Student: The target is a LysR-family helix-turn-helix regulatory protein from Actinomycetes: MLDVTRLRVLDAVARLGSVTAAAKELHYTQPTASHHLARLEAETGARLLQRAGRRVRLTPAGQLLAGRAAEIIGRIDAAGNELAAHVGLTTGLVRLVLQRQLVCVW

The starting nanobody is: QVQLVESGGALVQPGGSLRLSCAASGFTDPIYYVRWYRQAPGKEREWVAGMQVINGATSYEDSVKGRFTISRDDARNTVYLQMNSLKPEDTAVYYCNVISYREYWGQGTQVTVSS

Structure prediction before any mutation:
């Protein structure tokens, strides 16, 4: 089963072209980011990365999965933003009421 | 067929600005990632900037942060790299790169920063 944490690492590698840069962005150590990618390869049965000099490149399977990761993560972020906007409206109304109450008792 | 064509490379003085363009054509599937790479003489091609198209997340190599901006114009199907405060160290061939269901490269455009 695909794991969202591992997909976020793959997404960062696709965007930045480097496991080290992806790790830095995600606030992981490089070994932790590499571990997630190795687990993703093991769980999918596909090699996703290959060496290209000092850097890594996505294999054809890695490119395919990275595209799907972009879609999945984009939808997760959109759902979170939609929920935050909904909660913000509800919290904003409660905060407005609390602010009035606090001003009245303060 | 899928094509990526870079343009906008030029000779500029230190401190100058350039905007590189990368015209994408022939794509029938969504573009998911857009990236800029550069290759200086005698060096390996290196990543400069990247964008995930769906959520708009961008990242930059440390030496270009605050000076370079990657962007995309969906209406013109074009990717840009705005380069400000250019330094001699930015001299390189700049390559556009995209990932759809496959990775695609442009042919490169030369940027030279010199007095």
């Amino acid at each position: 089963m695909l794991d969202v944490t591992r997909l976020r690492v793959l997404d960062a590698v696709a965007r930045l072209g480097s496991v080290t840069a992806a790790a830095k962005e995600l606030h992981y150590t490089q070994p932790t980011a590499s571990h997630h990618l190795a687990r993703l390869e093991a769980e999918t049965g596909a090699r996703l990365l290959q060496r290209a000099g000092r850097r890594v490149r996505l294999t054809p399977a890695g490119q395919l999965l990275a595209g799907r990761a972009a879609e999945i993560i984009g939808r997760i972020d959109a759902a979170g933003n939609e929920l935050a906007a909904h909660v913000g409206l509800t919290t904003g109304l409660v905060r407005l009421v609390l602010q009035r109450q606090l001003v009245c008792v303060w | 067929q899928v094509q990526l064509v870079e343009s906008g490379g030029a000779l500029v003085q230190p401190g100058g600005s350039l905007r590189l363009s990368c015209a994408a054509s022939g794509f029938t599937d969504p573009i998911y990632y857009v990236r800029w790479y550069r290759q200086a003489p005698g060096k390996e091609r290196e990543w400069v900037a990247g964008m995930q198209v769906i959520n708009g997340a961008t990242s930059y190599e440390d030496s270009v942060k605050g000076r370079f901006t990657i962007s995309r114009d969906d209406a013109r199907n074009t990717v840009y790299l705005q380069m400000n405060s250019l330094k001699p160290e930015d001299t390189a061939v700049y390559y556009c790169n995209v990932i759809s269901y496959r990775e695609y490269w442009g042919q490169g455009t030369q940027v030279t920063v010199s007095s």

Tutor: All structures and binding effects here come from a prediction model, with no laboratory measurement.

Student: Numbering each chain sequentially, binder Ala57 in CDR2 rests against target Arg15. What is the predicted consequence of Ala57 to Val?

Tutor: Probably weaker engagement, so the starting design remains the current lead. No reliable pose emerges, and the extra bulk may not fit this loop as it stands.

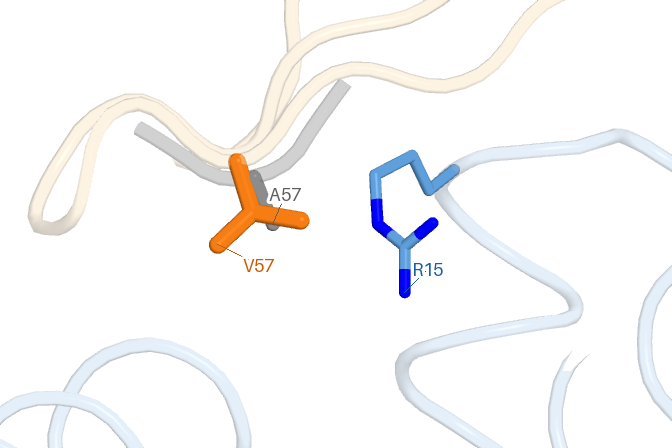
Ala57 to Val on the earlier pose beside target Arg15, with the old side chain gray, the new one orange and target residues blue. The close-ups each come from a single predicted structure, whose polar contacts are dashed; the text goes by what most predictions agree on, which may be fewer bonds.

Student: Glu103 in CDR3 forms a salt bridge with target Arg57 and a backbone hydrogen bond to target Gln63. What would you expect from Glu103 to Tyr?

Tutor: Probably much weaker binding, with no dependable pose. Tyrosine removes the charge and adds a ring, and either could be responsible.

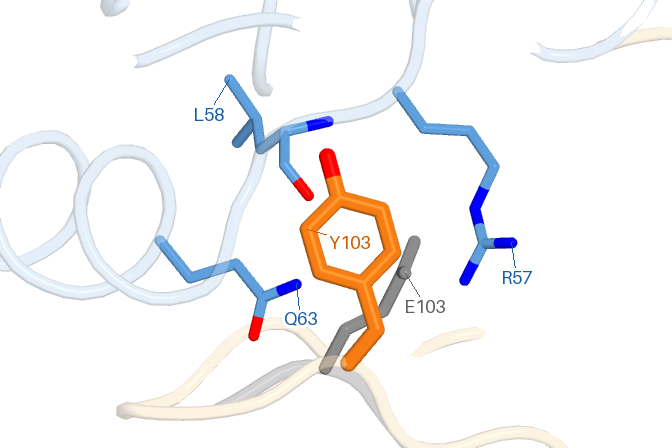
Glu103 to Tyr on the earlier pose, with target Arg57, Leu58 and Gln63.

Student: Ile54 in CDR2 lies against target Ala70, Glu71 and Gly74. Were the binder to carry Ile54 to Val plus Ala57 to Val, beside target Arg15, how would it fare?

Tutor: Likely far worse than the current lead, and its placement is uncertain. Trimming position 54 apparently compounds the trouble with Val57 here.

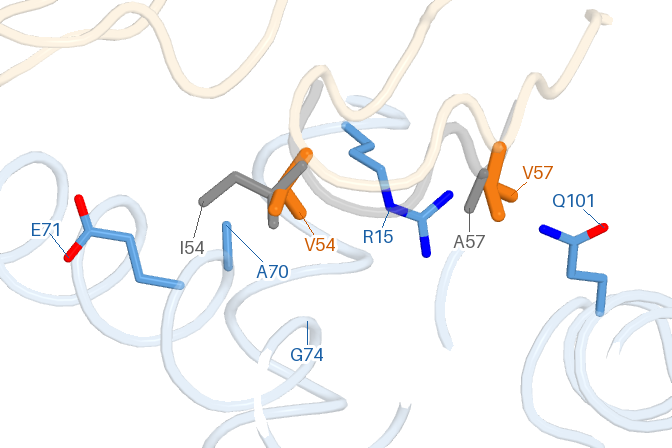
Ile54 to Val and Ala57 to Val, with target Arg15, Ala70, Glu71 and Gly74.

Student: Gln52 in CDR2 touches target Ala70 and hydrogen-bonds to its backbone. Would Gln52 to Asn, together with Ile54 to Val, strengthen the grip?

Tutor: Yes, the predicted grip strengthens, and this becomes the current lead. Asn52 hydrogen-bonds to target Asp11 and touches target Arg15, while Val54 keeps only target Ala70. The shorter amide may suit Asp11, though this variant cannot separate the two replacements.

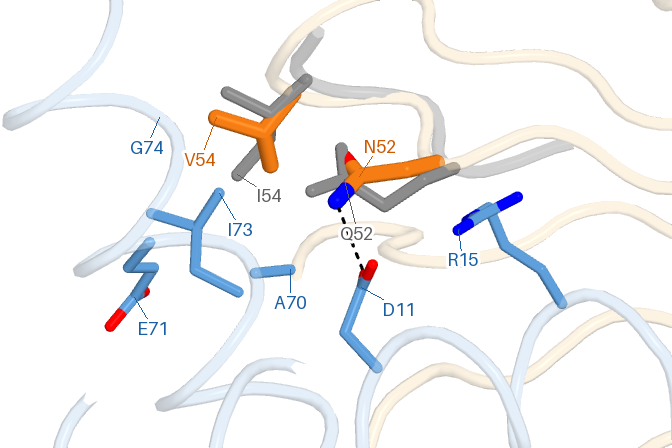
Gln52 to Asn and Ile54 to Val, with target Asp11, Arg15 and Ala70.

Student: Asn52 now has those contacts, while nearby Gly56 has no steady one. Predict the consequence of Asn52 to Tyr with Gly56 to Val.

Tutor: Probably much weaker engagement, without a trustworthy pose. The ring may crowd the site, or valine may prevent a turn that glycine allows.

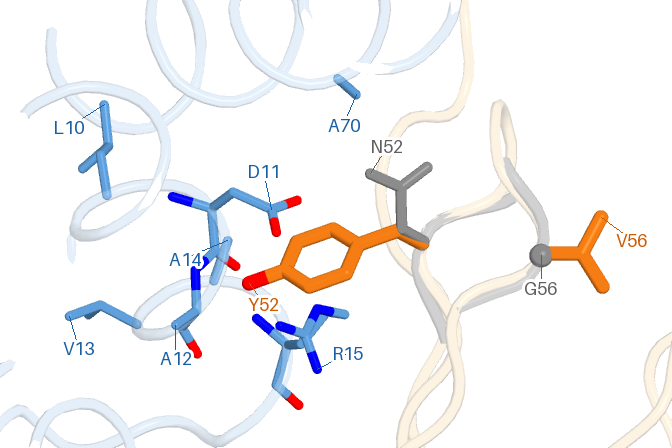
Asn52 to Tyr and Gly56 to Val on the earlier pose, with target Asp11, Arg15 and Ala70.

Student: Tyr33 in CDR1 packs against target Asp11, Ala14, Arg15, Ala66 and Ala70, and hydrogen-bonds to Asp11 and the Ala66 backbone. What should Tyr33 to Gly do to binding?

Tutor: Probably weaken it greatly. The model finds no convincing pose, presumably because glycine leaves nothing to bridge those two helical stretches.

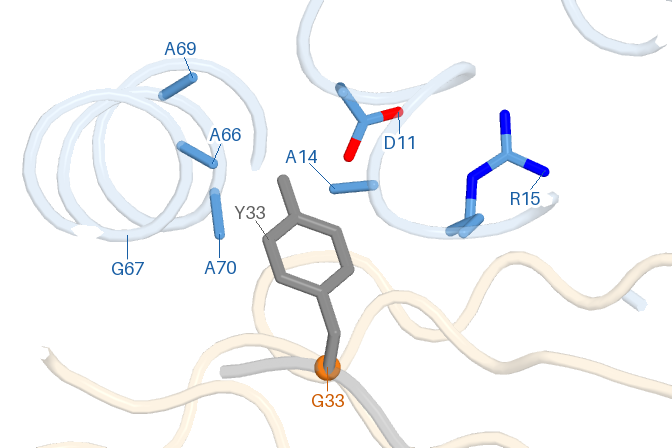
Tyr33 to Gly on the earlier pose, with target Asp11, Ala14, Arg15, Ala66 and Ala70.

Student: Arg35 in CDR1 hydrogen-bonds to the backbone of target Ala14 and touches target Arg15. How would the binder fare with Arg35 to Lys?

Tutor: Likely on par with the current lead, which keeps arginine. Lysine preserves both contacts and also packs against Ala14, while binder Asn52 loses touch with Arg15. Either long, positive donor seems able to reach that backbone.

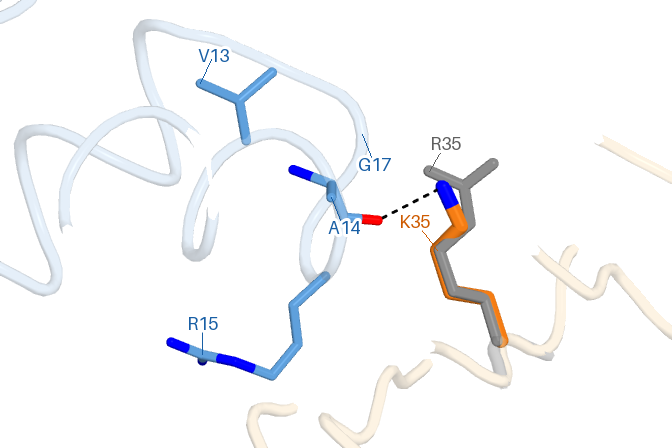
Arg35 to Lys, with target Ala14 and Arg15.

Student: Ala57 still rests against target Arg15. Would Ala57 to Val strengthen the grip of the current lead?

Tutor: Yes, predicted binding strengthens, and Val57 is carried forward. It keeps the Arg15 contact, and the backbone of binder Arg45, in the framework, gains a hydrogen bond to target Arg55. This variant differs from the earlier double-valine one only by Asn52, suggesting that position 52 governs whether these valines are accommodated.

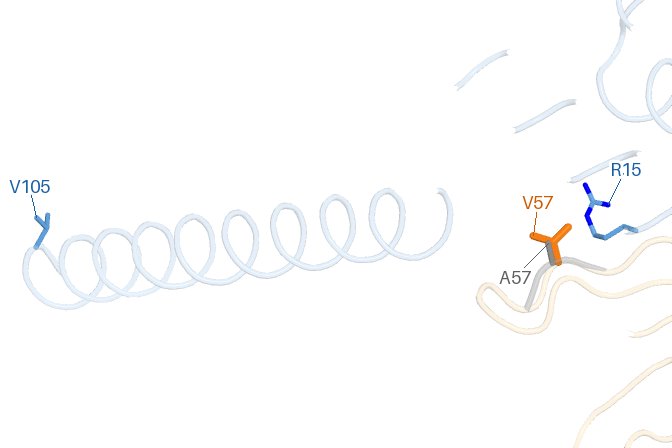
Ala57 to Val, with target Arg15.

Student: Return to Tyr33, hydrogen-bonded to target Asp11 and Ala66. What is the predicted consequence of Tyr33 to Phe?

Tutor: Probably much weaker engagement. The binder adopts a different pose, with Phe33 against target Ile73 and Gly74. Only a hydroxyl is missing, so its hydrogen bonds likely hold the ring in place.

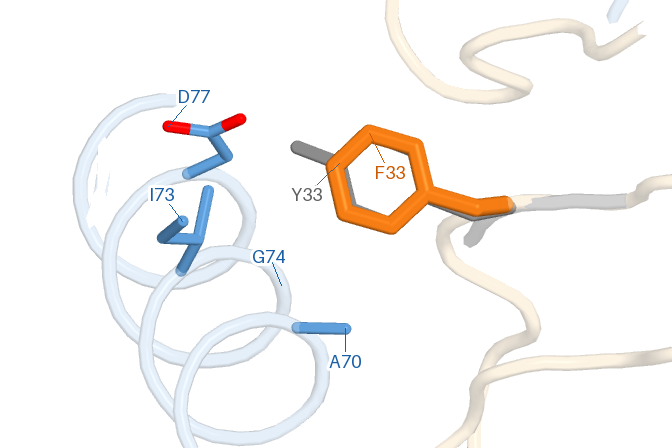
Tyr33 to Phe, with the old binder laid onto the new pose beside target Ile73 and Gly74.

Student: Val54 touches target Ala70. What would you expect Val54 to Phe to do to binding?

Tutor: Probably weaken it. Phe54 reaches target Ala70 and Glu71, and binder Asn52 also meets Ala70, but binder Ile99 in CDR3 loses target Gln63. The ring may tilt the binder, so added local contact comes at a cost elsewhere.

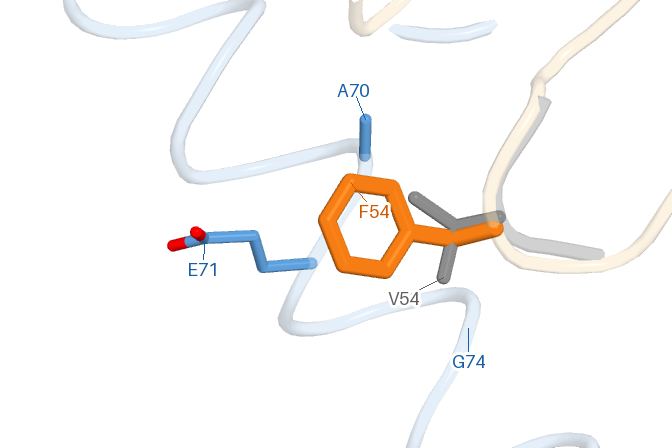
Val54 to Phe, with target Ala70, Glu71 and Gly74.

Student: Arg35 still bonds to the backbone of target Ala14. How would the binder fare with Arg35 to Tyr?

Tutor: Likely far worse than the current lead, with no settled pose. A rigid, neutral ring probably cannot reach in as arginine and lysine do.

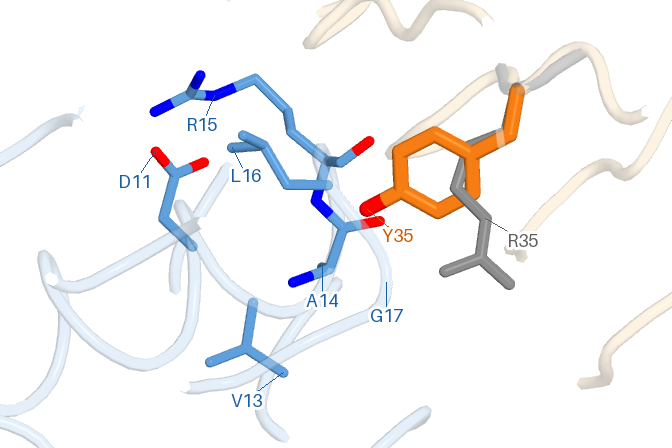
Arg35 to Tyr on the earlier pose, with target Ala14, Arg15 and Leu16.

Student: Ser59 in CDR2 hydrogen-bonds to target Arg15 and Glu25 and touches target Leu16. Would Ser59 to Tyr strengthen the grip?

Tutor: No, the predicted grip weakens greatly, and the pose is unreliable. Tyrosine has a hydroxyl too, but probably holds it too far out for this snug site.

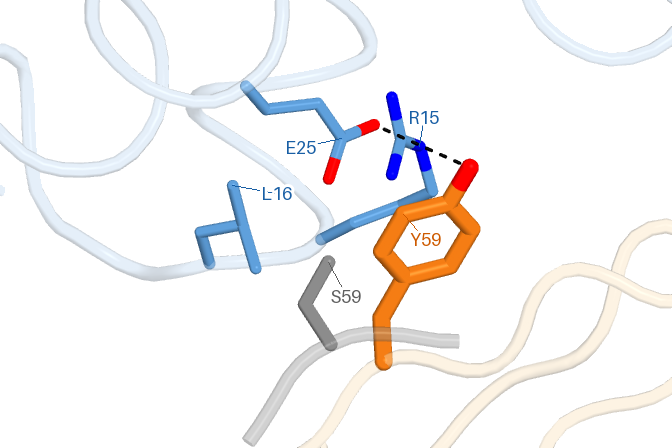
Ser59 to Tyr, with target Arg15, Leu16 and Glu25.

Student: Asn55 in CDR2 hydrogen-bonds to target Asp77. Predict the consequence of Asn55 to Arg.

Tutor: Probably weaker engagement. The arginine forms salt bridges with target Asp11 and Asp77 and touches target Ile73, but it also approaches target Arg8 and Arg15, and binder Ile99 loses target Gln63. Repulsion in this patch of mixed charge may outweigh the new bridges.

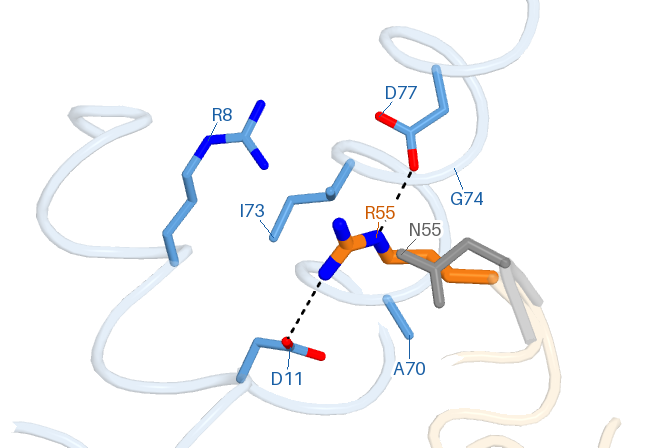
Asn55 to Arg, with target Arg8, Asp11, Ile73 and Asp77.

Student: Val57 lies against target Arg15. What should Val57 to Trp do to binding?

Tutor: Probably weaken it greatly. Tryptophan still touches Arg15, but binder Arg35 no longer does, and binder Arg45 loses its bond to target Arg55. So large a ring may push the surfaces apart.

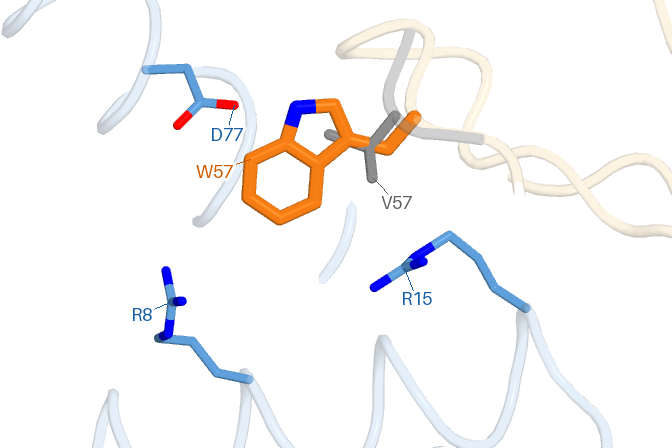
Val57 to Trp, with target Arg8, Arg15 and Asp77.

Student: Arg102 in CDR3 only grazes target Gln63. How would the binder fare with Arg102 to Gly plus Val57 to Ala, beside target Arg15?

Tutor: Likely worse than the current lead. Both positions keep their contacts, but binder Ile99 and Glu103 lose target Gln63, and binder Arg45 loses target Arg55. Alanine undoes an earlier gain and glycine may loosen CDR3, though their shares are unclear.

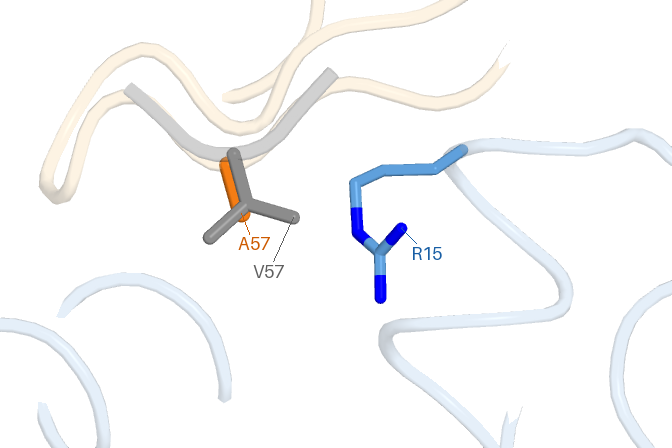
Val57 to Ala, with target Arg15.

Student: Tyr33 and Asn52 both hydrogen-bond to target Asp11. Would Tyr33 to Met with Asn52 to Tyr strengthen the grip?

Tutor: No, predicted binding is far weaker, and no credible pose appears. Both of those partners for Asp11 are replaced at once, so either loss could be to blame.

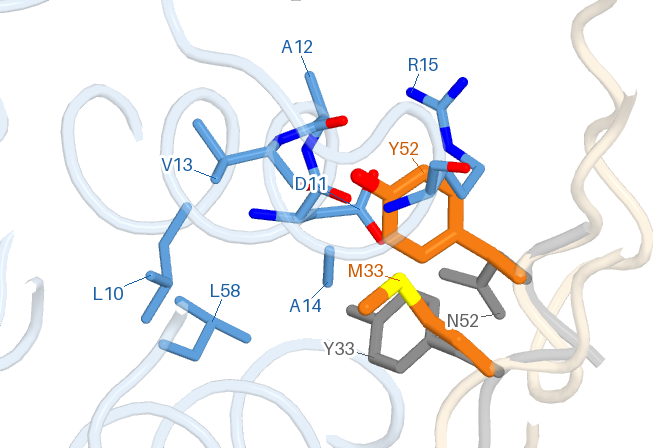
Tyr33 to Met and Asn52 to Tyr on the earlier pose, with target Asp11, Ala14 and Arg15.

Student: Tyr101 in CDR3 packs against target Leu64, Gly67 and Arg68, and hydrogen-bonds to Arg68 and Glu71. What is the predicted consequence of Tyr101 to Asp?

Tutor: Probably stronger engagement, making this the current lead. Asp101 has no steady target contact, so its contacts do not explain the gain. Perhaps losing the ring lets neighbouring residues settle better.

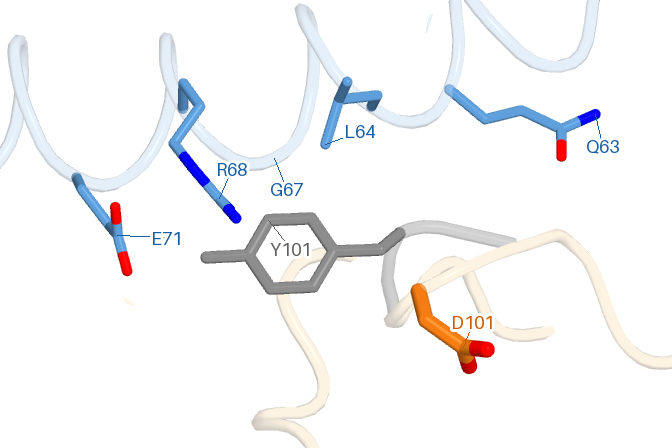
Tyr101 to Asp, with target Leu64, Gly67, Arg68 and Glu71.

Student: Ser59 bonds to target Arg15 and Glu25, and Arg102 sits at the edge of target Gln63. What would you expect from Ser59 to Arg with Arg102 to Tyr?

Tutor: Probably much weaker binding, with the pose left in doubt. Arginine at 59 could crowd the site and repel target Arg15, but Tyr102 may also contribute.

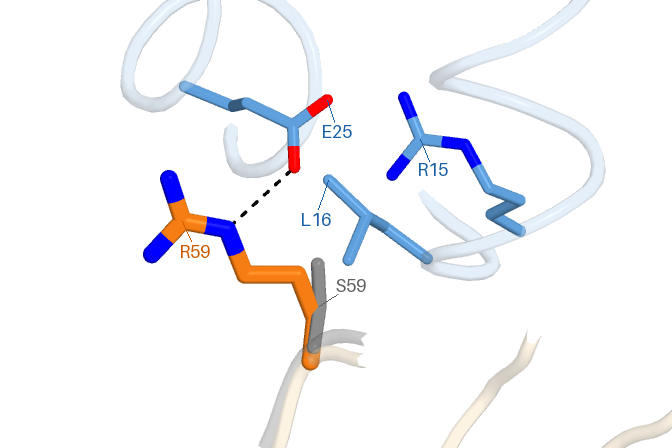
Ser59 to Arg, with target Arg15, Leu16 and Glu25.

Student: Which design comes out best overall?

Tutor: The one carrying Gln52 to Asn, Ile54 to Val, Ala57 to Val and Tyr101 to Asp. It is predicted to bind far better than the start, with a confidently modelled interface.

Its sequence is: QVQLVESGGALVQPGGSLRLSCAASGFTDPIYYVRWYRQAPGKEREWVAGMNVVNGVTSYEDSVKGRFTISRDDARNTVYLQMNSLKPEDTAVYYCNVISDREYWGQGTQVTVSS

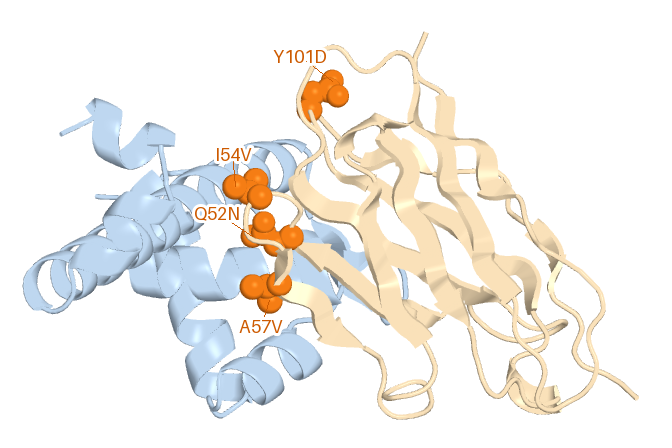
The final complex, with the target pale blue, the binder pale orange and side chains that differ from the start as orange spheres.

Student: What does this target want from a binder?

Tutor: The predictions favor Tyr33, hydroxyl included, bridging target Asp11 and Ala66, and a flexible, positive donor at binder position 35 for the target's Ala14 backbone. In CDR2 they favor small polar side chains: Asn52 for target Asp11, Asn55 for target Asp77, and Ser59 for target Arg15 and Glu25. Alongside Asn52, valines at 54 and 57 suit target Ala70 and Arg15.

Binder Tyr32, Trp47 and Asp62 add modelled contacts with target Glu71, Leu16 and Lys24 respectively, though none is varied here. In CDR3, the predictions favor Asp101 over tyrosine, and keeping Ile99 and Glu103 against target Gln63.

They disfavor aromatic rings at binder positions 35, 54, 57, 59 and 103, and added positive charge near target Arg8 and Arg15. On this surface, compact side chains that preserve the pose generally fare better than large ones that add contacts.